User: A lone tryptophan sits in a loop of this site on a Streptomyces DUF2797 domain-containing protein. What does a nanobody need to fit there?

Target: MAADTYADDPRPYRVYLAWFGPGLVKVGITGVAREGVRLLEQGALAYCWLGQGPLMAARRAEEVVRHGLGVPDRIPYARKRAARAGGGDCRSELERVHGAARKVPGWPETLEPLPDEVVEHGAVFGLPLPYGGLVRGLRDGAVLVGTVRGVAGPDVHLDVAGEPATVVLDTRRLAGWCLAGVGEDAVTTAGLVERVEEGGEQGELF

Starting nanobody: QVQLQESGGGLVQAGGSLRLSCAASGSVSFILMMGWYRQAPGKQREFVAISLLGYIYYAGSVKGRFTISRDNAKNTVYLQMNSLEPEDTAVYYCNVLLNDVEYWGQGTQVTVSA

The two are predicted to dock like this:
């Protein structure tokens, strides 16, 4: 392959479909050299590839899927978190969208189609991960004690004493904080916000 | 404000082993994802291995030969490379994702002679 069909200078891209739970499919682009790492970073619970090609072909395919099928290129993070409680059929949903994408007019000729082989992250992330709250009250001297139940994208789901469901620590909120270990008798003092209160944080889109 | 320092590269004969390490320093809070990439002369940088807390994922070409591990207390990731082949010759780069920003080390040269 390296010497026979084209030069190795192109930086090939792949178009992906990522599933975050029932009804939550997005389209995106990633470089082939990263393989599936982008999907782990985003907390995708499953994914499949649509095709591979030059950047402009990948962007065209993404546009075709967005406009032709109404598949978004972003999903609010609160919806992703809610869906981690489980359920849904990732294979059926991804196969359906994959098949439909191949039929949308305007598909770029230079994007090599890829099969609808679904990769699942549920066991890797530790699903199901229902959650009932979030860590919000970070301030100097705050203590968080808990057991890691699972991880999805930037989120660590913790079992925290006294909480009936997991509590999410969005590790992006740790920016700028110095962390230190605590003693065996330490208890959580960091502020926790119930999931209902999270609904007011519409700015967490990415 | 995050700096990555790779070490452990060098020259080794085919079939040999090397262990790379990468320590993160600076304004480091909690690094969720650490990994290794490599770049051979004239080729694109390619994925080697990644560690996301309990997740470990390898490129197919190194699976079974390379082992990634990390020491979270030291913000350090390791790559144990066994059964090295000349095709593993490359500059190896440490990569971390912190707060949606990627940080890269300067790279360490690994050369595997026949």
């Amino acid at each position: 392959m390296a010497a026979d069909t084209y030069a190795d200078d192109p930086r090939p891209y792949r178009v992906y479909l990522a599933w975050f739970g029932p009804g939550l499919v997005k389209v995106g682009i990633t470089g082939v050299a990263r393989e599936g790492v982008r999907l782990l970073e985003q907390g995708a619970l499953a994914y499949c590839w649509l095709g591979q090609g030059p950047l402009m072909a990948a962007r065209r395919a993404e546009e075709v899927v967005r406009h032709g099928l109404g598949v978004p290129d972003r999903i609010p993070y609160a919806r992703k978190r809610a869906a981690r409680a489980g359920g849904g059929d990732c294979r059926s949903e991804l196969e359906r969208v994959h098949g439909a994408a191949r039929k949308v007019p305007g598909w770029p000729e230079t994007l090599e189609p890829l099969p609808d082989e679904v990769v699942e992250h549920g066991a890797v992330f530790g699903l199901p991960l229902p959650y009932g709250g979030l860590v919000r009250g970070l301030r100097d001297g705050a203590v968080l004690v808990g057991t890691v139940r699972g991880v999805a994208g930037p989120d660590v789901h913790l079992d925290v004493a006294g909480e009936p469901a997991t509590v999410v620590l969005d590790t992006r909120r740790l920016a700028g904080w110095c962390l230190a270990g605590v003693g065996e008798d330490a208890v959580t003092t960091a502020g926790l916000v119930e999931r209902v209160e999270e609904g007011g944080e519409q700015g967490e889109l990415f | 404000q995050v700096q990555l320092q790779e070490s452990g590269g060098g020259l080794v004969q085919a079939g040999g082993s090397l262990r790379l390490s990468c320590a993160a320093s600076g304004s480091v809070s909690f690094i969720l994802m650490m990994g290794w990439y490599r770049q051979a002369p004239g080729k694109q940088r390619e994925f080697v291995a990644i560690s996301l807390l309990g997740y470990i994922y390898y490129a197919g070409s190194v699976k079974g030969r390379f082992t990634i591990s990390r020491d979270n207390a030291k913000n350090t990731v390791y790559l144990q490379m066994n059964s090295l082949e000349p095709e593993d010759t490359a500059v190896y780069y440490c990569n971390v994702l912190l707060n949606d920003v990627e940080y890269w080390g300067q790279g360490t040269q690994v050369t595997v002679s026949a």

Reply: The structures are computer models, and every effect on binding is predicted by scoring them, not measured. Mutations are in the nanobody, and numbering runs sequentially along each chain.

User: How does Y55V+Y57F+D100N fare?

Reply: It is inferior by the score, so the starting design remains the parent. In CDR2, Y55 rests against target L40, V124, F125 and V151, while binder Y57 and D100 make only glancing contacts. Valine may be too small for that hydrophobic patch, but the mutant has no reliable pose and no mutation is isolated.

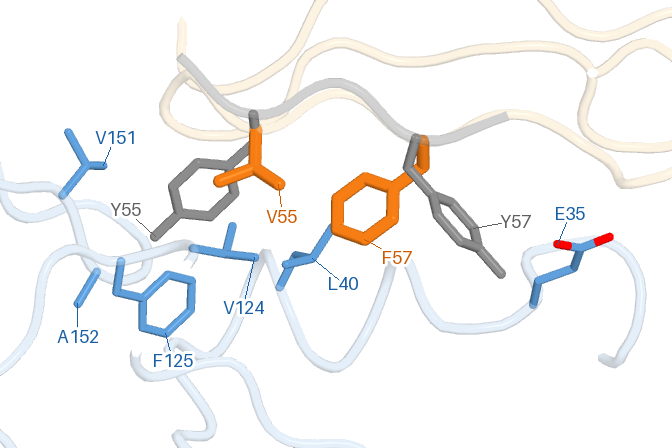
Y55V+Y57F overlaid on the parent's pose near target E35, L40 and F125, with old side chains gray, new ones orange and target residues blue. The close-ups each come from a single predicted structure, whose polar contacts are dashed; the text counts only contacts that most of the models share.

User: What about E102R in CDR3?

Reply: The score rates it inferior. E102 forms a salt bridge with target R34, despite lying near the like-charged E41. Arginine would presumably repel R34, though the mutant's placement is uncertain.

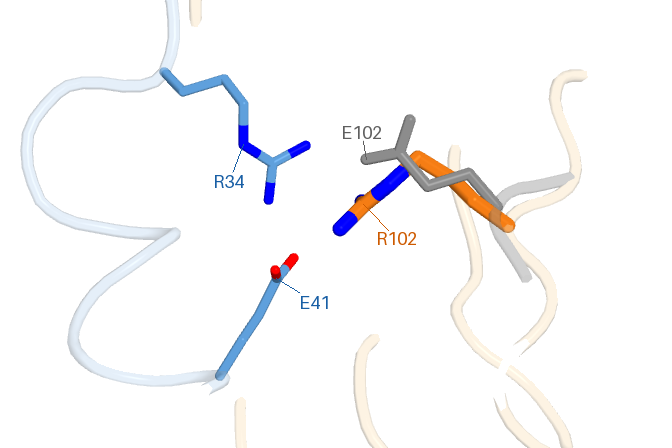
E102R overlaid on the parent's pose, beside target R34 and E41.

User: And L52T in CDR2?

Reply: This mutant is far superior by the score and becomes the parent. Leucine presses against target V151, whereas threonine only grazes it. In CDR1, L32 gains contact with target V151, and M33 with G153. The smaller side chain may let that loop settle closer.

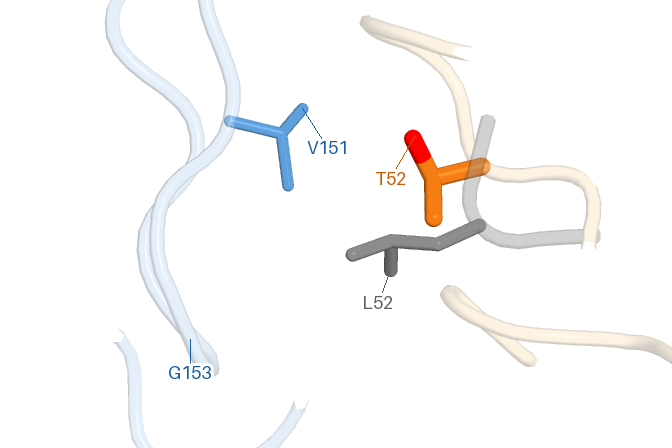
L52T beside target V151 and G153.

User: What does G54L do?

Reply: It scores about level and is not kept. Glycine skims target V148 and V151; leucine packs against both, plus F125 and G150. Framework F47 also gains a backbone hydrogen bond to target A33 and contact with R34. The added contacts do not explain the unchanged outcome.

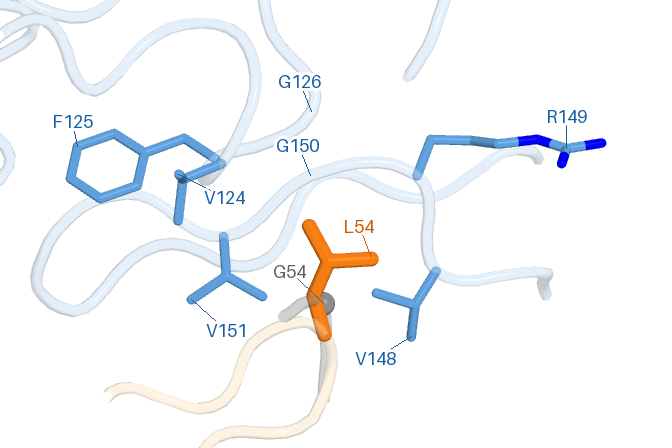
G54L among target F125, V148, G150 and V151.

User: How about E102R on this parent?

Reply: By the score it is far inferior. It removes the acid paired with target R34, again suggesting a charge mismatch, and no dependable pose emerges.

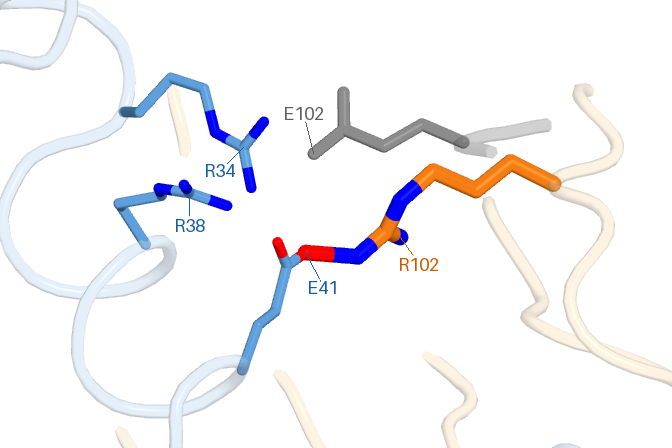
E102R near target R34, R38 and E41.

User: And I31L+G54P+Y57K?

Reply: The combination is far inferior by the score. Binder position 31 has no steady contact either way, and P54 rests on target V151. Y57 lay against target L40 and V124; lysine lies along E35, V37 and L40 and hydrogen-bonds to the E35 backbone. These contacts do not explain the drop, although proline might strain CDR2.

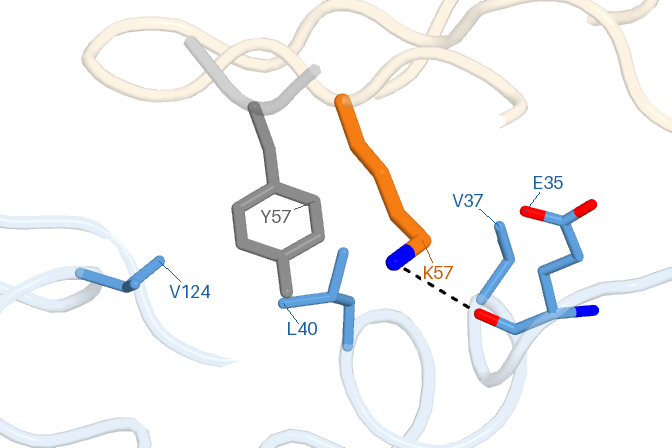
Y57K with target E35, V37, L40 and V124.

User: What happens with L32Q+G54L+D100K?

Reply: It scores as far inferior and cannot be placed reliably. Glutamine brings a polar amide where L32 meets target V151 and P154, and lysine puts positive charge where D100 brushes target R172. Either could hurt, while G54L alone made little difference.

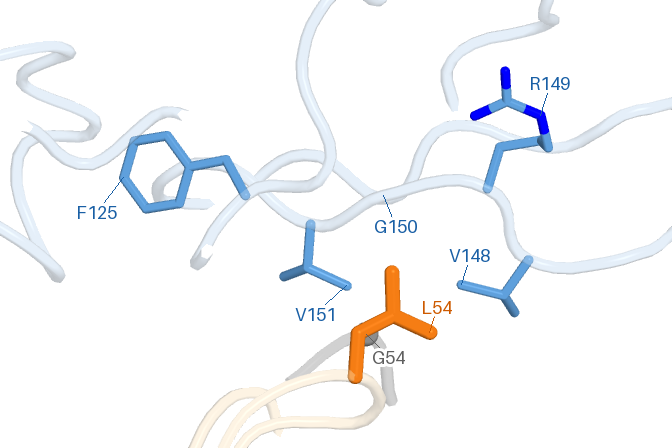
G54L near target F125, G150 and V151.

User: What about F30L in CDR1?

Reply: Leucine is inferior by the score. The phenyl ring spans target T171, L174 and L179, but leucine reaches only L174, and binder Y57 loses target V124. This largely nonpolar patch seems to suit the broader side chain.

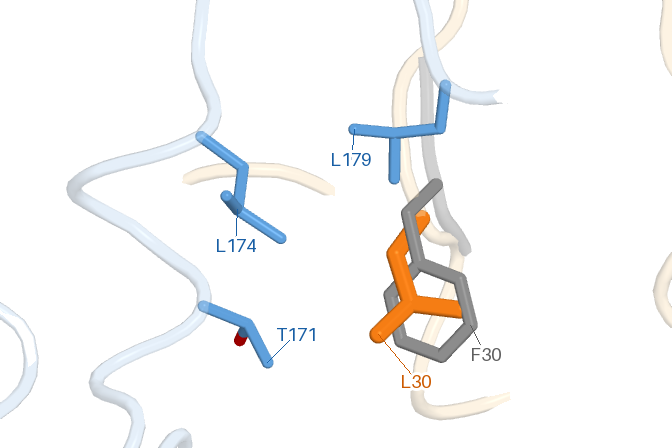
F30L beside target T171, L174 and L179.

User: And its neighbor, S29G?

Reply: The score is essentially unchanged, and serine stays. It lightly touches the target stretch from L174 to L179, whereas glycine grazes only the tryptophan, W177. Such faint contacts apparently contribute little in this parent.

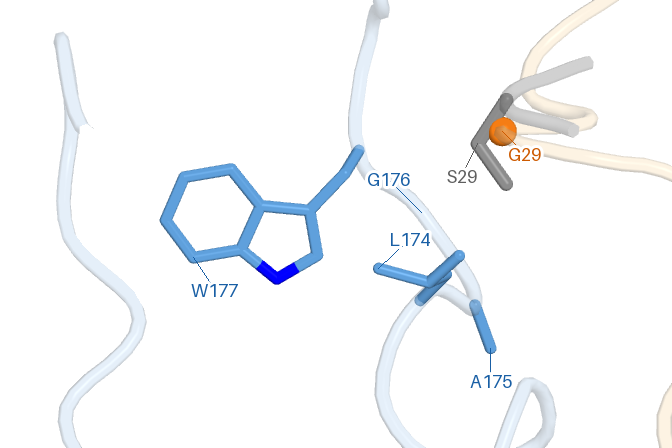
S29G near target L174, A175, G176 and W177.

User: How does I50L+G54L+Y58L compare?

Reply: It is superior by the score, and all three CDR2 mutations carry forward. L54 covers target F125, G150 and V151, position 50 shifts its light touch from target V37 to L40, and position 58 has no steady contact. Binder F47 gains the backbone bond to target A33 and contact with R34, while Y57 loses target V124. Since G54L alone was neutral, the gain probably involves its companions.

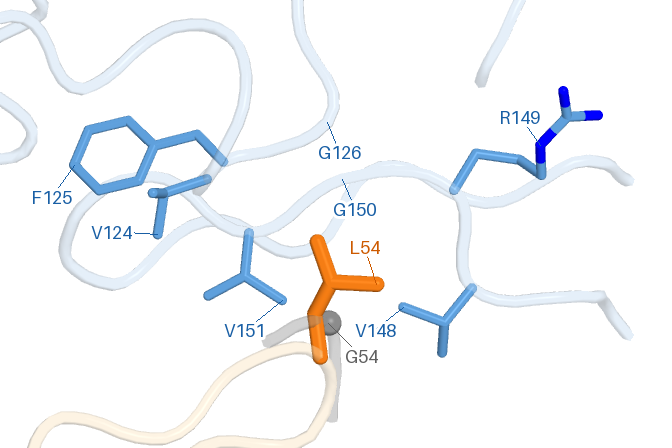
G54L with target V124, F125, G150 and V151.

User: What does E102R do in this background?

Reply: The score puts it far inferior to the parent. Arginine pairs with target E41 but sits close to the positive R34. Binder D100 gains a salt bridge to target R172, and L54 loses target F125. The new bridges apparently cannot replace the pairing with R34.

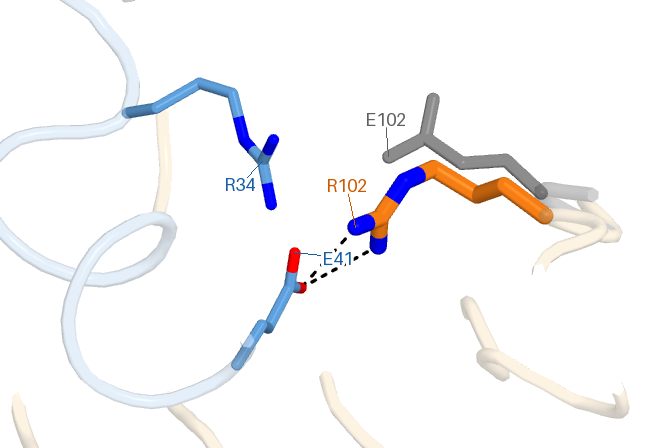
E102R with target R34 and E41.

User: And L32H?

Reply: Histidine is far inferior by the score. L32 nestles against target V151, P154 and V156, all nonpolar. A polar ring plausibly fits badly there, though no trustworthy pose shows how.

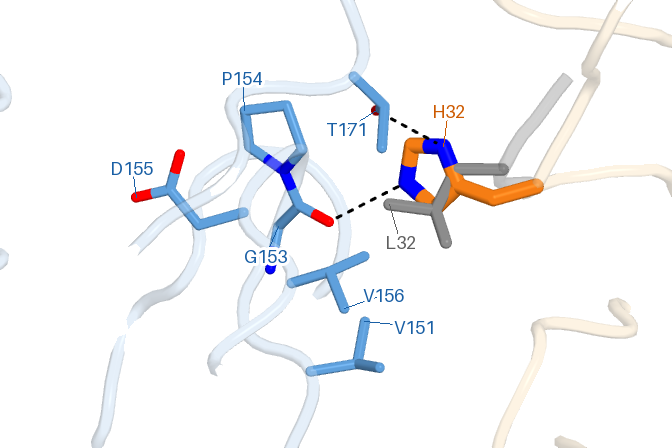
L32H near target V151, P154 and V156.

User: What about L32F+M33A+Y55N?

Reply: This mutant also rates far inferior, with no reliable pose. It enlarges L32, trims M33 where it meets target E41 and G153, and swaps the Y55 ring for a small amide. Each could disturb packing, but their effects cannot be separated.

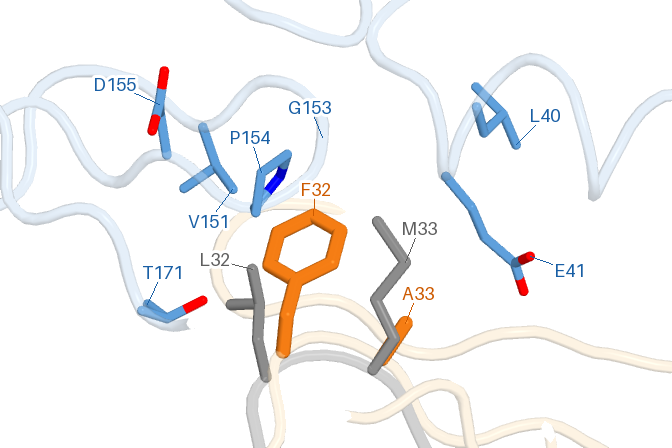
L32F+M33A near target E41, V151, G153 and P154.

User: How does S29I+L54D+Y55I fare?

Reply: It is far inferior by the score, and its placement is unresolved. S29 makes only faint contacts, but L54 and Y55 both cover target F125 and V151. Putting a charge on that greasy surface and removing the aromatic ring are both plausible costs.

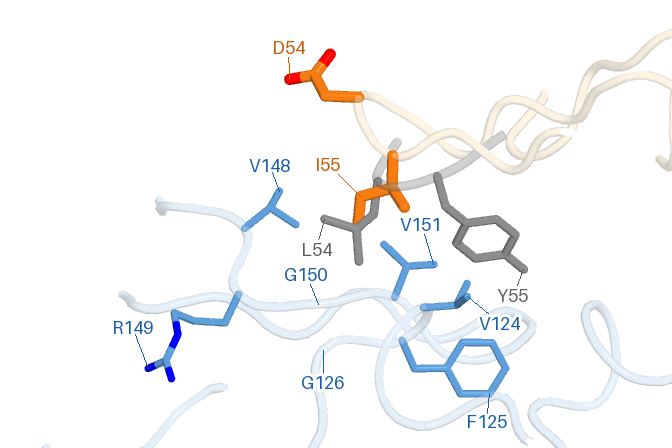
L54D+Y55I near target V124, F125 and V151.

User: And Y57K alone?

Reply: The score ranks it superior, making it the parent. Like tyrosine, lysine lies against target V37 and L40, but it adds packing on E35 and a hydrogen bond to that residue's backbone. A long nonpolar stem with a polar tip seems to suit this spot. Elsewhere, binder S29 settles onto target W177, and framework Q44 touches target Y6 and hydrogen-bonds to D9. The earlier setback involving Y57K thus probably reflects its companions or that parent.

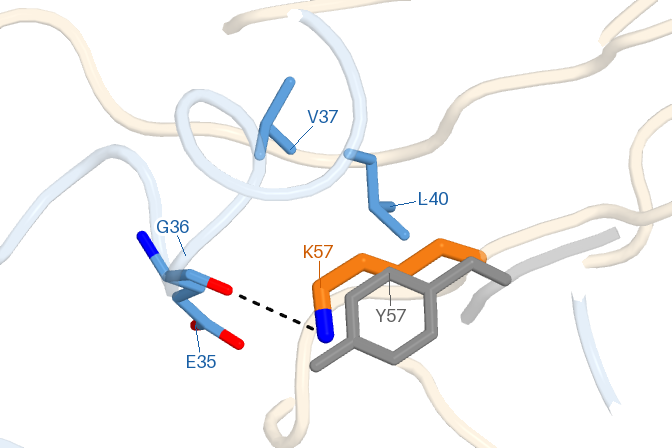
Y57K beside target E35, G36, V37 and L40.

User: What comes of S29N+M33R+N99S?

Reply: It proves far inferior by the score. N29 keeps serine's hydrogen bonds to the target backbone at L174 and W177, and position 99 moves from target R172 to L174 and A175. R33 bridges to target E41 but approaches R34, while binder L32 loses target V151, V156 and T171. Repulsion and loosened packing may both contribute.

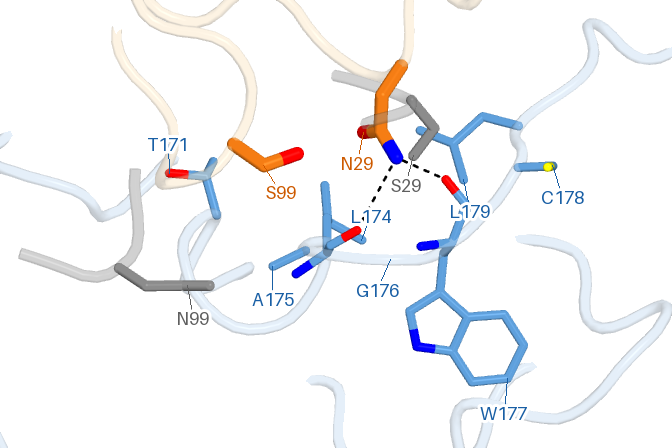
S29N+N99S near target L174, A175, W177 and L179.

User: And S29N+L58Q+D100N?

Reply: That mutant is inferior by the score. Position 29 keeps its hydrogen bonds but stops packing against target W177 and C178, and position 58 loses a faint touch on target E35. Neutral N100 still meets target R172 but cannot form aspartate's salt bridge. Binder L32 and M33 also shed contacts, so the cause may be shared.

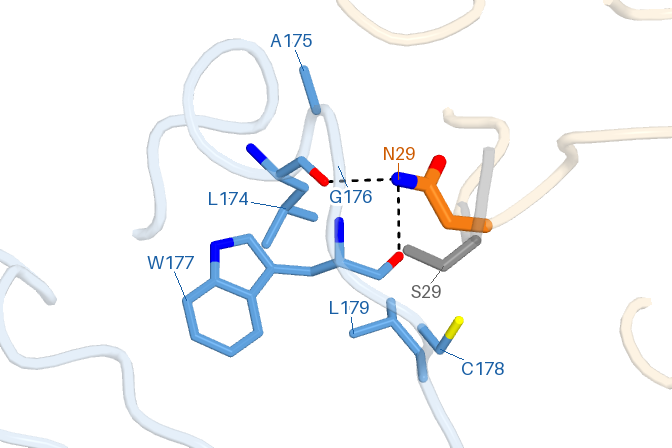
S29N beside target L174, W177 and C178.

User: What about L50V+L53R+L54F?

Reply: The score marks it far inferior, and no convincing pose results. L50 only brushes the target, but L53 rests on target V156 and L54 on F125, G150 and V151. Arginine's charge or phenylalanine's bulk may fit this surface poorly.

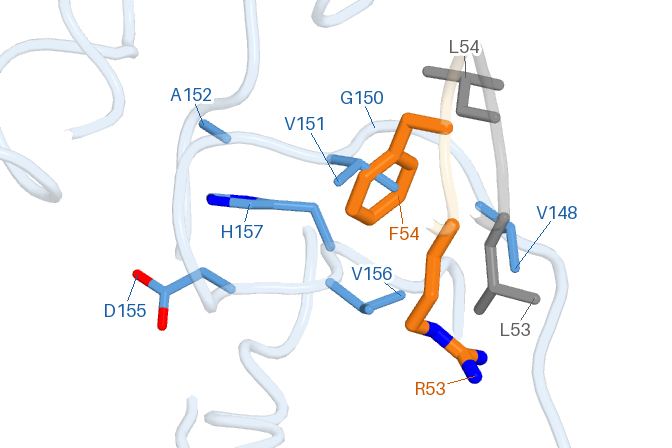
L53R+L54F overlaid on the parent's pose near target G150, V151 and V156.

User: Which design is best overall?

Reply: The one carrying I50L+L52T+G54L+Y57K+Y58L. It is far superior to the start by the score, and its interface is predicted with confidence.

Final nanobody: QVQLQESGGGLVQAGGSLRLSCAASGSVSFILMMGWYRQAPGKQREFVALSTLLYIKLAGSVKGRFTISRDNAKNTVYLQMNSLEPEDTAVYYCNVLLNDVEYWGQGTQVTVSA

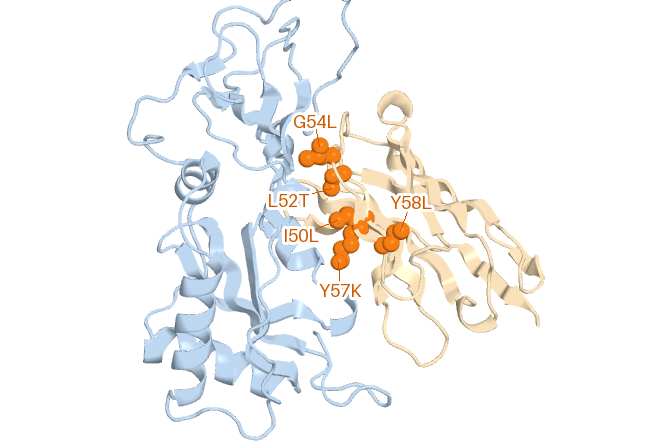
The final complex, with the target pale blue, the binder pale orange and side chains that differ from the start as orange spheres.

User: So what does this target want from a binder?

Reply: The predictions favor a hydrophobic center: F30 against target T171, L174 and L179, L32 against V151, P154 and V156, and L54 and Y55 over F125 and V151. At binder position 52, the smaller threonine is preferred to leucine, perhaps leaving room for CDR1.

Around that center, they favor an acid at 102 facing target R34 and lysine at 57 reaching the E35 backbone. The model also pairs binder D100 with target R172, S29 with the backbone around W177, and F47 with the A33 backbone, though their separate value is less certain.

They disfavor arginine at 102, histidine at 32 and leucine at 30. On the weaker evidence of combined mutations, they also argue against charges at 53 or 54 and against losing the ring at 55.